The target is the HTH merR-type domain-containing protein from Pseudomonadota, and the binder is an 80-residue minibinder.

Target sequence: MEDVMKIGQLAQHTGCGVETIRYYEQIGLLPPPQRNSSNYRVYGAEHHERLLFIRHCRSLDMSLDEIRALLDLREEPRQGCQQVNTLLDRHIEEIEQRMAALSELRARLDSLRRQCNGDHPVEECAIIQGLSHCAQCDGVPLAHSQHAIHAHP

Starting binder sequence: SRRARRRRDLRELLPMMEEFFRFVQENGDDEEEIDRMIRRMRDFVKGARDRILLRILDRFVEEVGAGNGEAALARIRRLA

The predicted pose of the binder on its target:
């Protein structure tokens, strides 16, 4: 591999689309690239390493703000690990809250499913009756999709 | 309410997102115009001061880059 690469090569090697690389550059997650004699942006090993780091963090469902905080901490290596631990603990707590919400949703669906064991018309179906009278669903639209299921939209 | 405001902001952001997706499909190597479109969307979201809207934009750009832009737009249309 050459010492520098254009954005298309960087995208290919990292699995990040061109527009994602530009987005990360614009919001400061990537340092600005140099330009070659033809005025094309050129990227080096530091950009490649940083993109792989960002992609790894995104695979753990970390937000770009959290990733920025981690990258800032990496730039000041004498900072104590406590700040990193605090950030991870906070993220783990967020994940645990989402797991609890999904577990509760699953339990409610299981309960509804167990109410119907026979061949009934829909008008007699206990599942349909339960959904029609659910107090927890009273006027709450797609709250599960907005907060619990799509925690990081 | 905050939810209603978010839907209004999302309806305003959506045409910019659609324009961005269409442009990237046809002109994915035009880095300067991609930069301009990203800046426009980011400026709008910063003005709205809504962390959820910001996360929606972050995810949308990444989904376009991953080849999932059409599905991402469909989900966002349902939220608006």
């Amino acid at each position: 591999m050459e010492d520098v690469m254009k954005i298309g090569q960087l995208a290919q090697h990292t699995g990040c689309g061109v527009e994602t690389i530009r987005y990360y550059e614009q919001i400061g997650l990537l340092p600005p690239p140099q330009r070659n004699s033809s005025n094309y942006r050129v990227y080096g090993a530091e950009h490649h390493e940083r993109l792989l780091f960002i992609r790894h963090c995104r695979s753990l469902d970390m937000s770009l703000d959290e990733i920025r905080a981690l990258l800032d901490l990496r730039e000041e290596p004498r900072q104590g690990c406590q700040q990193v631990n605090t950030l991870l603990d906070r993220h783990i707590e967020e994940i645990e809250q989402r797991m609890a919400a999904l577990s509760e949703l699953r339990a409610r669906l299981d309960s509804l499913r167990r109410q119907c064991n026979g061949d009934h018309p829909v008008e007699e179906c206990a599942i349909i009756q339960g959904l029609s009278h659910c107090a927890q669903c009273d006027g709450v639209p797609l709250a599960h999709s907005q907060h619990a299921i799509h925690a990081h939209p | 309410s905050r939810r209603a405001r978010r839907r209004r902001d999302l309806r305003e952001l959506l045409p910019m997102m659609e324009e961005f997706f269409r442009f990237v499909q046809e002109n994915g190597d035009d880095e300067e115009e991609i930069d301009r479109m990203i800046r426009r969307m980011r400026d709008f979201v910063k003005g709205a001061r809504d962390r959820i809207l910001l996360r929606i934009l972050d995810r949308f750009v990444e989904e376009v880059g991953a080849g999932n832009g059409e599905a991402a737009l469909a989900r966002i249309r349902r939220l608006a």

Everything below, structures and binding outcomes alike, is computed by a structure prediction model rather than measured, so real binding may differ.

## Mutant 1: Asp35Tyr

What the Asp35Tyr variant does to predicted binding, relative to the running best (here the starting design), is reduce it, and by a large margin. Asp35 sits on the binder's helix 2, where it forms salt bridges with Arg22 and Arg41 of the target, while its backbone hydrogen-bonds to Gln26. With Tyr35 the model no longer settles on a reliable complex, so there are no new contacts to read. A likely reason is that tyrosine has no negative charge to offer two arginines. The starting design stays the running best.

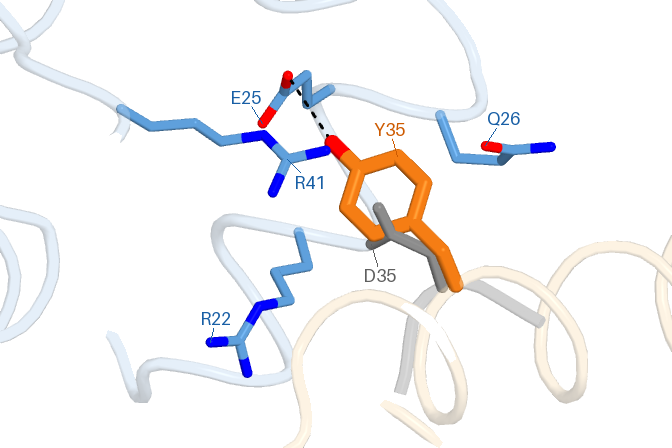
Close-up of Asp35Tyr, with the old side chain in gray, the new one in orange and target residues Arg22, Glu25, Gln26 and Arg41 in blue. These views use one predicted model apiece and draw its polar contacts as dashes; only those that persist from model to model count as bonds in the text.

## Mutant 2: Glu32Asp

Glu32Asp may render the binder, relative to the running best, about equally potent at binding the target, according to the model. Glu32, also on helix 2, forms salt bridges with the target's Arg35 and Arg41. Asp32 keeps the one with Arg41 and loses the one with Arg35. The substitution preserves the charge on a shorter side chain, which probably explains why one partner is dropped, and the prediction hardly registers the loss. It isn't carried forward.

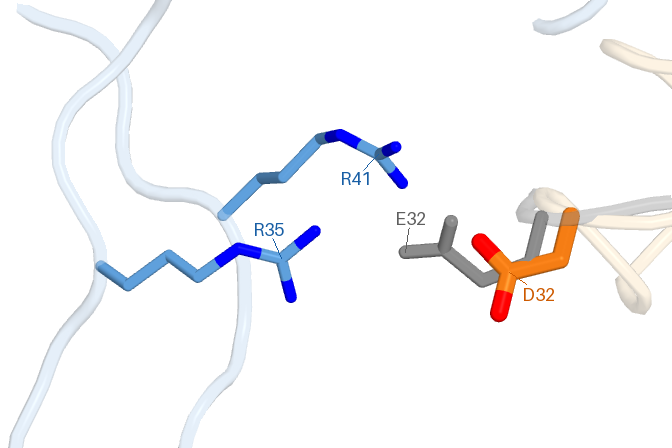
Close-up of Glu32Asp, with target residues Arg35 and Arg41.

## Mutant 3: Arg3Asn

Were the binder to take on Arg3Asn, the expected result would be more or less no change in binding. Arg3 is near the start of helix 1 and has no steady contact with the target, and neither does Asn3. Swapping a charged side chain for a neutral polar one probably matters little where nothing on the target is being touched. The running best stays as it was.

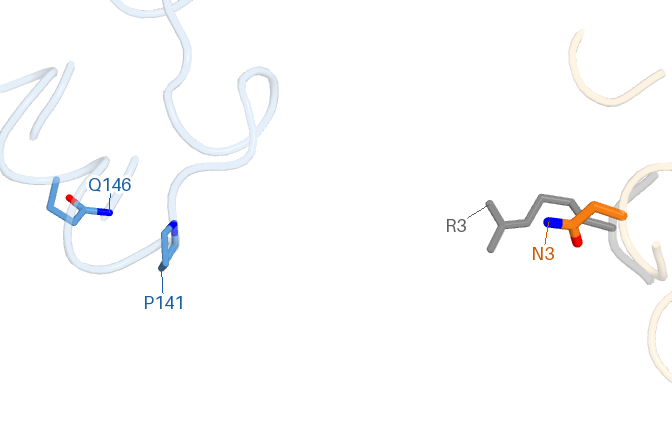
Close-up of Arg3Asn, with target residues Pro141 and Gln146.

## Mutant 4: Glu62Tyr

Glu62Tyr and its modelled consequence for complex formation with the target: a large loss. Glu62 is on helix 3 and does several jobs at once, hydrogen-bonding to the target's Tyr24, packing against that same ring and forming a salt bridge with Arg58. With Tyr62 the model again fails to give a complex it trusts. Tyrosine can be polar and aromatic, but it can't supply the negative charge that Arg58 had been paired with, which may be the problem. The substitution is dropped.

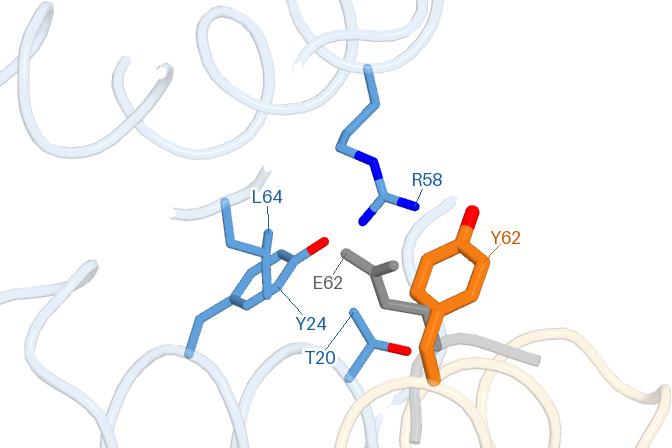
Close-up of Glu62Tyr, with target residues Thr20, Tyr24, Arg58 and Leu64.

## Mutant 5: Glu31Asp

Ranking Glu31Asp against the target places it below the running best in the predictions. Glu31, on helix 2, packs against the target's Ile7 and forms a salt bridge with Arg41. Asp31 turns to Arg22 instead, both packing against it and pairing with its charge, and gives up Ile7 and Arg41. The charge is the same, so the shorter reach of aspartate is the likely culprit. The running best is unchanged.

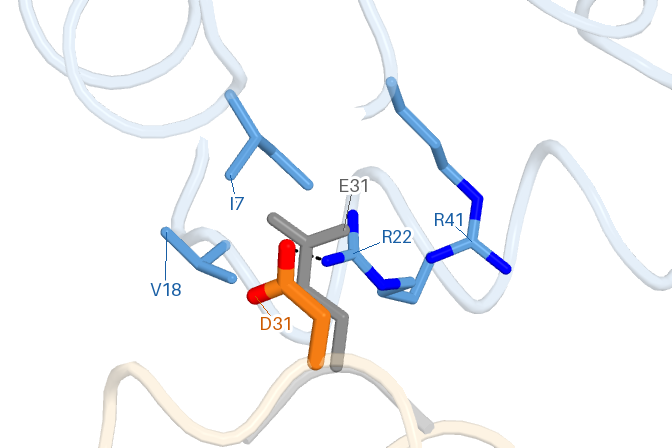
Close-up of Glu31Asp, with target residues Ile7, Val18, Arg22 and Arg41.

## Mutant 6: Glu62Val

Glu62Val: a much worse binder, as predicted. This is a second look at position 62, now with a small hydrophobic side chain. Val62 still packs on the target's Tyr24, but the hydrogen bond to Tyr24 and the salt bridge with Arg58 are gone. Nearby on helix 3, Arg55 also loses its salt bridge with Glu94, and Arg59 loses its own with Asp61. Packing on Tyr24 alone doesn't seem to be enough; as with Tyr62, the missing acid is the plausible common factor. Glu62 stays.

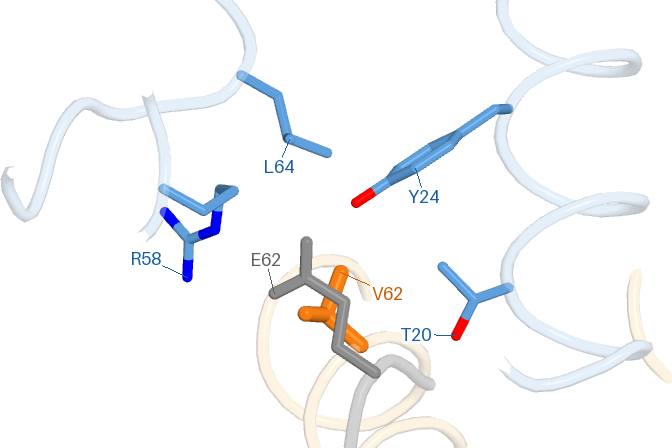
Close-up of Glu62Val, with target residues Thr20, Tyr24, Arg58 and Leu64.

## Mutant 7: Leu57Ser

What the Leu57Ser variant does to predicted binding, relative to the running best, is improve it. Leu57 is on helix 3 and packs against the target's Tyr23. Ser57, small and polar, only just reaches that ring. On contacts alone you'd expect this to cost something, so they don't explain the gain, and I wouldn't build a story on it. What it does suggest is that greasy packing from this position isn't needed. Leu57Ser is carried forward and becomes the running best.

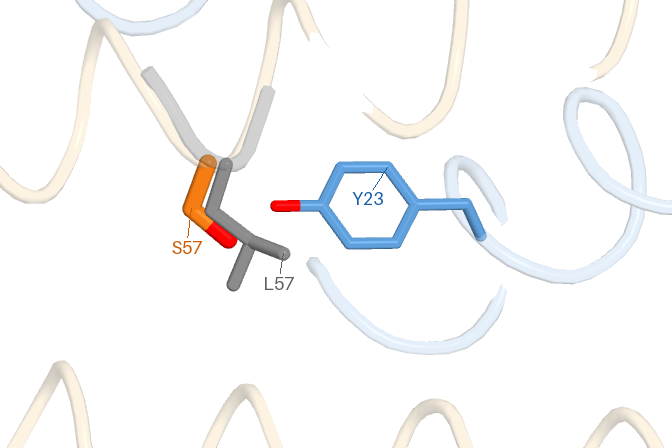
Close-up of Leu57Ser, with target residue Tyr23.

## Mutant 8: Glu31Asp, now alongside Ser57

Glu31Asp may render the binder, relative to the new running best, far less potent at binding the target, in the model's view. Asp31 now forms salt bridges with both Arg22 and Arg41, packs on Arg22, and gains a backbone hydrogen bond to it. Even so, contact with Ile7 is lost, Ile34 no longer packs on Arg22, and Arg55 lets go of Glu94. Losing Ile7 is common to both tests of this substitution, which hints that glutamate's extra length matters here beyond its charge. Glu31 is kept.

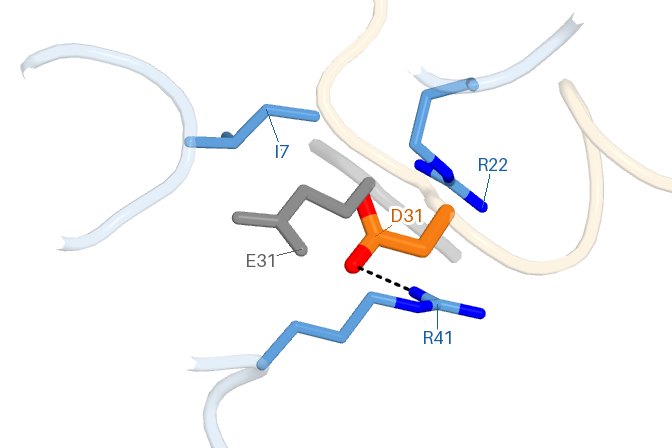
Close-up of Glu31Asp in the Ser57 background, with target residues Ile7, Arg22 and Arg41.

## Mutant 9: Arg42Gly

Were the binder to take on Arg42Gly, the expected result would be a loss of binding. Arg42, towards the end of helix 2, hydrogen-bonds to the target's Tyr23 and packs on Tyr23 and Ile27. Gly42 has no side chain and makes no steady contact at all; Ile34 also stops packing on the target's Glu19. The simplest inference is that glycine leaves this patch of the target uncovered. The running best still has Arg42.

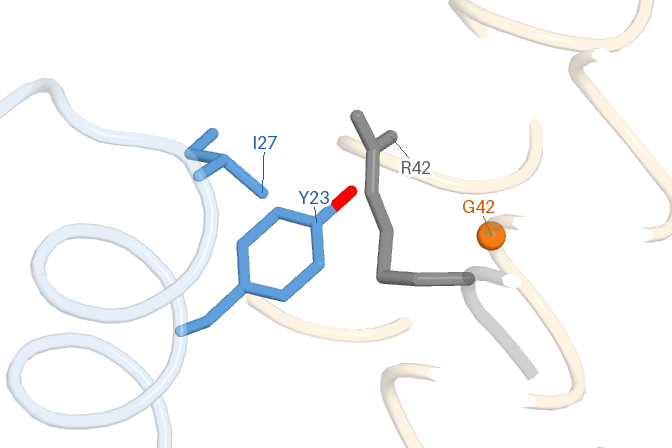
Close-up of Arg42Gly, with target residues Tyr23 and Ile27.

## Mutant 10: Val61Phe

Val61Phe and its predicted consequence for complex formation with the target: a gain. Val61, on helix 3, packs on the target's Tyr23. Phe61 does too, and its backbone now hydrogen-bonds to Thr20. Elsewhere, Arg42 swaps its hydrogen bond to Tyr23 for one to the backbone of Gln26, and Ile34 gives up its packing on Glu19. A larger, aromatic side chain probably suits the aromatic ring of Tyr23 better than valine does. Val61Phe is carried forward, so the running best now has both Ser57 and Phe61.

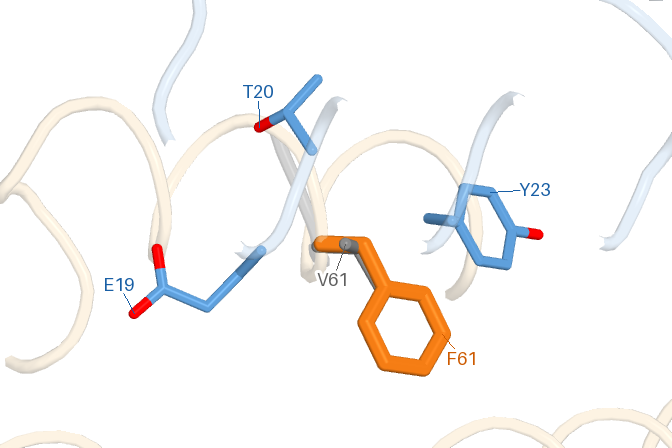
Close-up of Val61Phe, with target residues Glu19, Thr20 and Tyr23.

## Mutant 11: Val24Arg

Ranking Val24Arg against the target places it far below the running best, by prediction. Val24 is on helix 1 and packs on the target's Glu19. Arg24 keeps that packing and adds a salt bridge with Glu19, which looks good locally. The costs show up on helix 2: Glu32 loses its salt bridges with Arg35 and Arg41, Arg39's backbone loses its hydrogen bond to Gln26, and Glu31 picks up only Arg35 in exchange. Perhaps the bulky, charged side chain disturbs how the helices sit. Val24 stays.

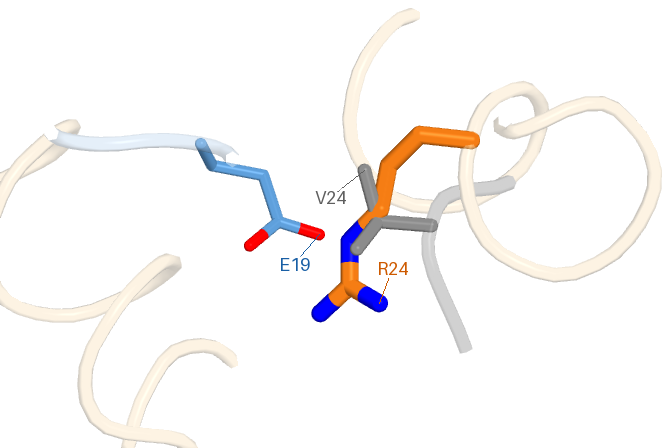
Close-up of Val24Arg, with target residue Glu19.

## Mutant 12: Phe20Tyr

Phe20Tyr: a worse binder, as modelled. Phe20, also on helix 1, packs on the target's Glu19, whereas Tyr20 has only marginal contact with it. On helix 2, Glu32 again loses Arg35 and Arg41, Ile38 stops packing on Arg22, and Arg42 comes close to the target's Arg68, a like charge. Glu31 gains contacts with Arg22 and Arg35, evidently without making up the difference. The added hydroxyl makes the ring more polar, which may be what this spot tolerates poorly. The substitution isn't kept.

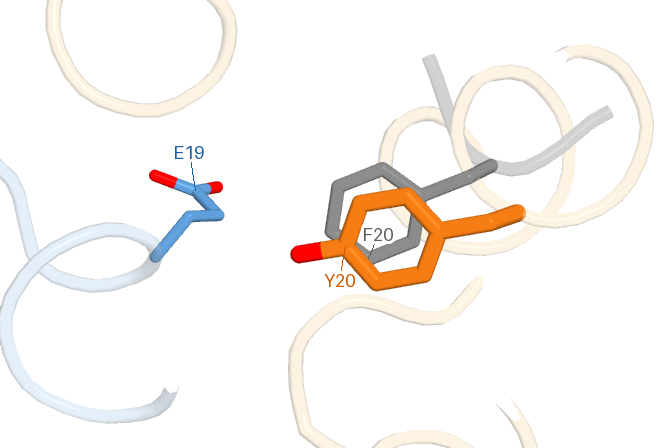
Close-up of Phe20Tyr, with target residue Glu19.

## Mutant 13: Ile38Phe

What the Ile38Phe variant does to predicted binding, relative to the running best, is reduce it greatly. Ile38 sits mid-interface on helix 2 and packs on the target's Arg22, Tyr23 and Gln26. Phe38 packs on the same three, so its own contacts don't reveal the trouble. Around it, Phe20 loses Glu19, Glu32 loses both arginines, and Arg42 ends up near Arg68. The larger ring may simply be too big for the space. Ile38 remains.

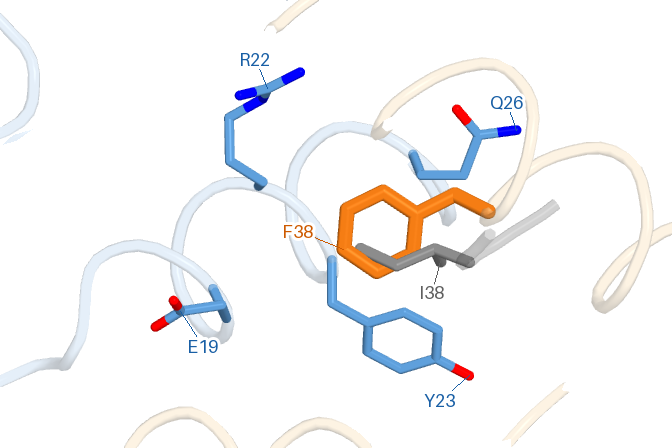
Close-up of Ile38Phe, with target residues Glu19, Arg22, Tyr23 and Gln26.

## Mutant 14: Leu54Ile

Leu54Ile may render the binder, relative to the running best, less potent at binding the target, the model suggests. Leu54, on helix 3, has only slight contact with the target's Tyr23 and Asp65, and Ile54 has none that lasts. The whole binder shifts on the target: Glu32 loses Arg41 and Arg39's backbone loses Gln26, while Glu31 gains packing on Arg22. The two side chains are equally greasy and much the same size, so the contacts show what changes but not why. Leu54 is retained.

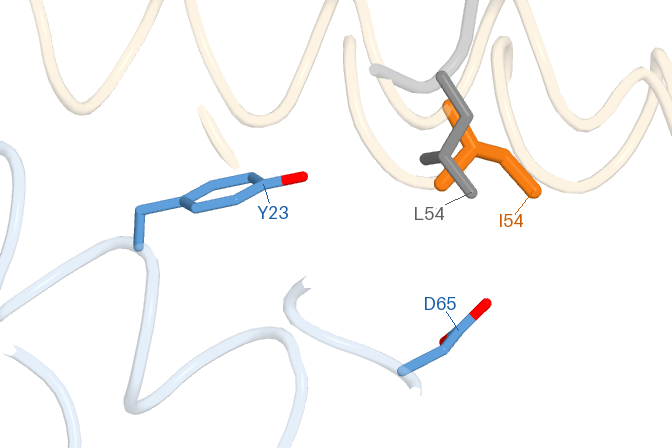
Close-up of Leu54Ile, with target residues Tyr23 and Asp65.

## Mutant 15: Asp35Asn

Were the binder to take on Asp35Asn, the expected result would be a large loss of binding. Asn35 is nearly the same size as Asp35 but neutral. It hydrogen-bonds to the target's Gln26 and packs on it, but both salt bridges, with Arg22 and Arg41, disappear. Phe20 and Glu32 lose their contacts too, despite new backbone hydrogen bonds from Gly28 to Arg22 and from Glu62 to Thr20. With size nearly constant, the lost charge is the best guess, and it fits the tyrosine result as well. Asp35 stays.

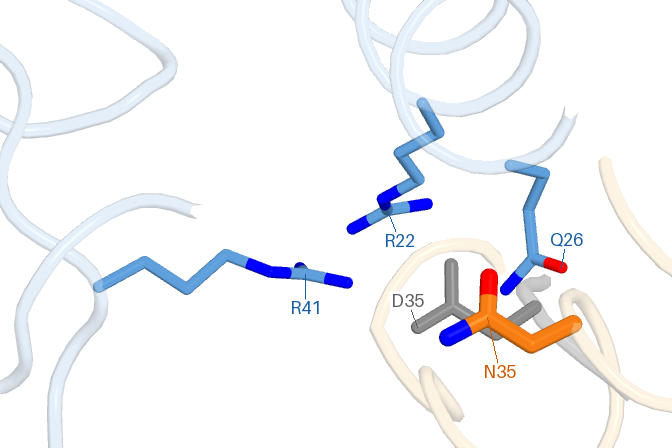
Close-up of Asp35Asn, with target residues Arg22, Gln26 and Arg41.

## Mutant 16: Arg55His

Arg55His and its modelled consequence for complex formation with the target: a loss. Arg55, on helix 3, forms a salt bridge with the target's Glu94. His55 makes no steady contact, and Glu32 loses its pairings with Arg35 and Arg41 as well. Histidine is shorter and usually uncharged near neutral pH, so it is probably a poor stand-in for arginine opposite an acid. The running best is unchanged.

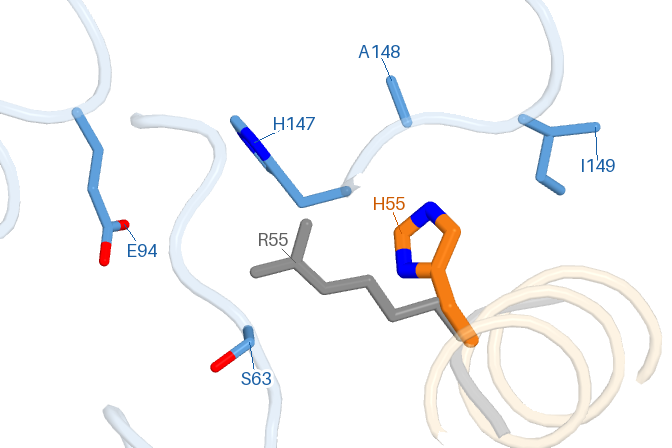
Close-up of Arg55His, with target residues Ser63, Glu94, His147, Ala148 and Ile149.

## Where it ends up

The overall best is the starting design with Leu57Ser/Val61Phe, predicted to bind far better than the start.

Final binder sequence: SRRARRRRDLRELLPMMEEFFRFVQENGDDEEEIDRMIRRMRDFVKGARDRILLRISDRFFEEVGAGNGEAALARIRRLA

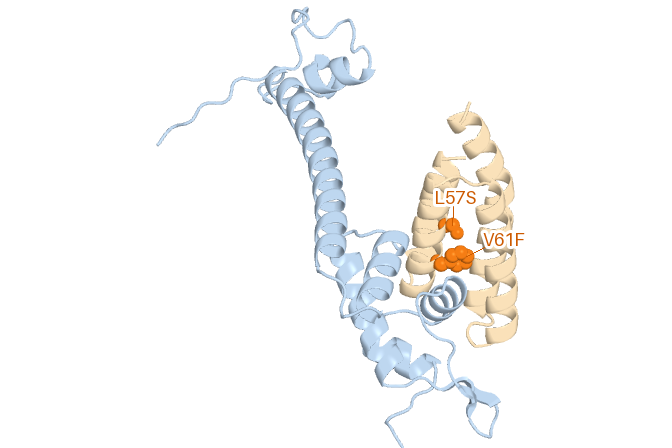
The whole final complex, with the target in pale blue, the binder in pale orange and the side chains that differ from the start as orange spheres.

## What this target wants from a binder

The predictions favor an acidic helix 2 facing the target's arginines. Position 35 needs aspartate: neither neutral replacement holds up. Position 31 favors glutamate over the shorter aspartate, while position 32 seems to accept either acid. On helix 3, keep glutamate at 62 for Tyr24 and Arg58, and arginine at 55 for Glu94. Arg42 is worth keeping too, at least over glycine.

Around Tyr23, the predictions favor a large aromatic at 61 and don't require a hydrophobic at 57, though why serine helps there is unclear. Keep Phe20 and Val24 against Glu19, Ile38 in the middle, and Leu54 behind them. What to avoid is neutralizing the charged positions, adding polarity or charge at 20 and 24, or adding bulk at 38. A new local contact is no guarantee, as Val24Arg shows. Most of these positions saw only one replacement, so treat them as leanings rather than rules.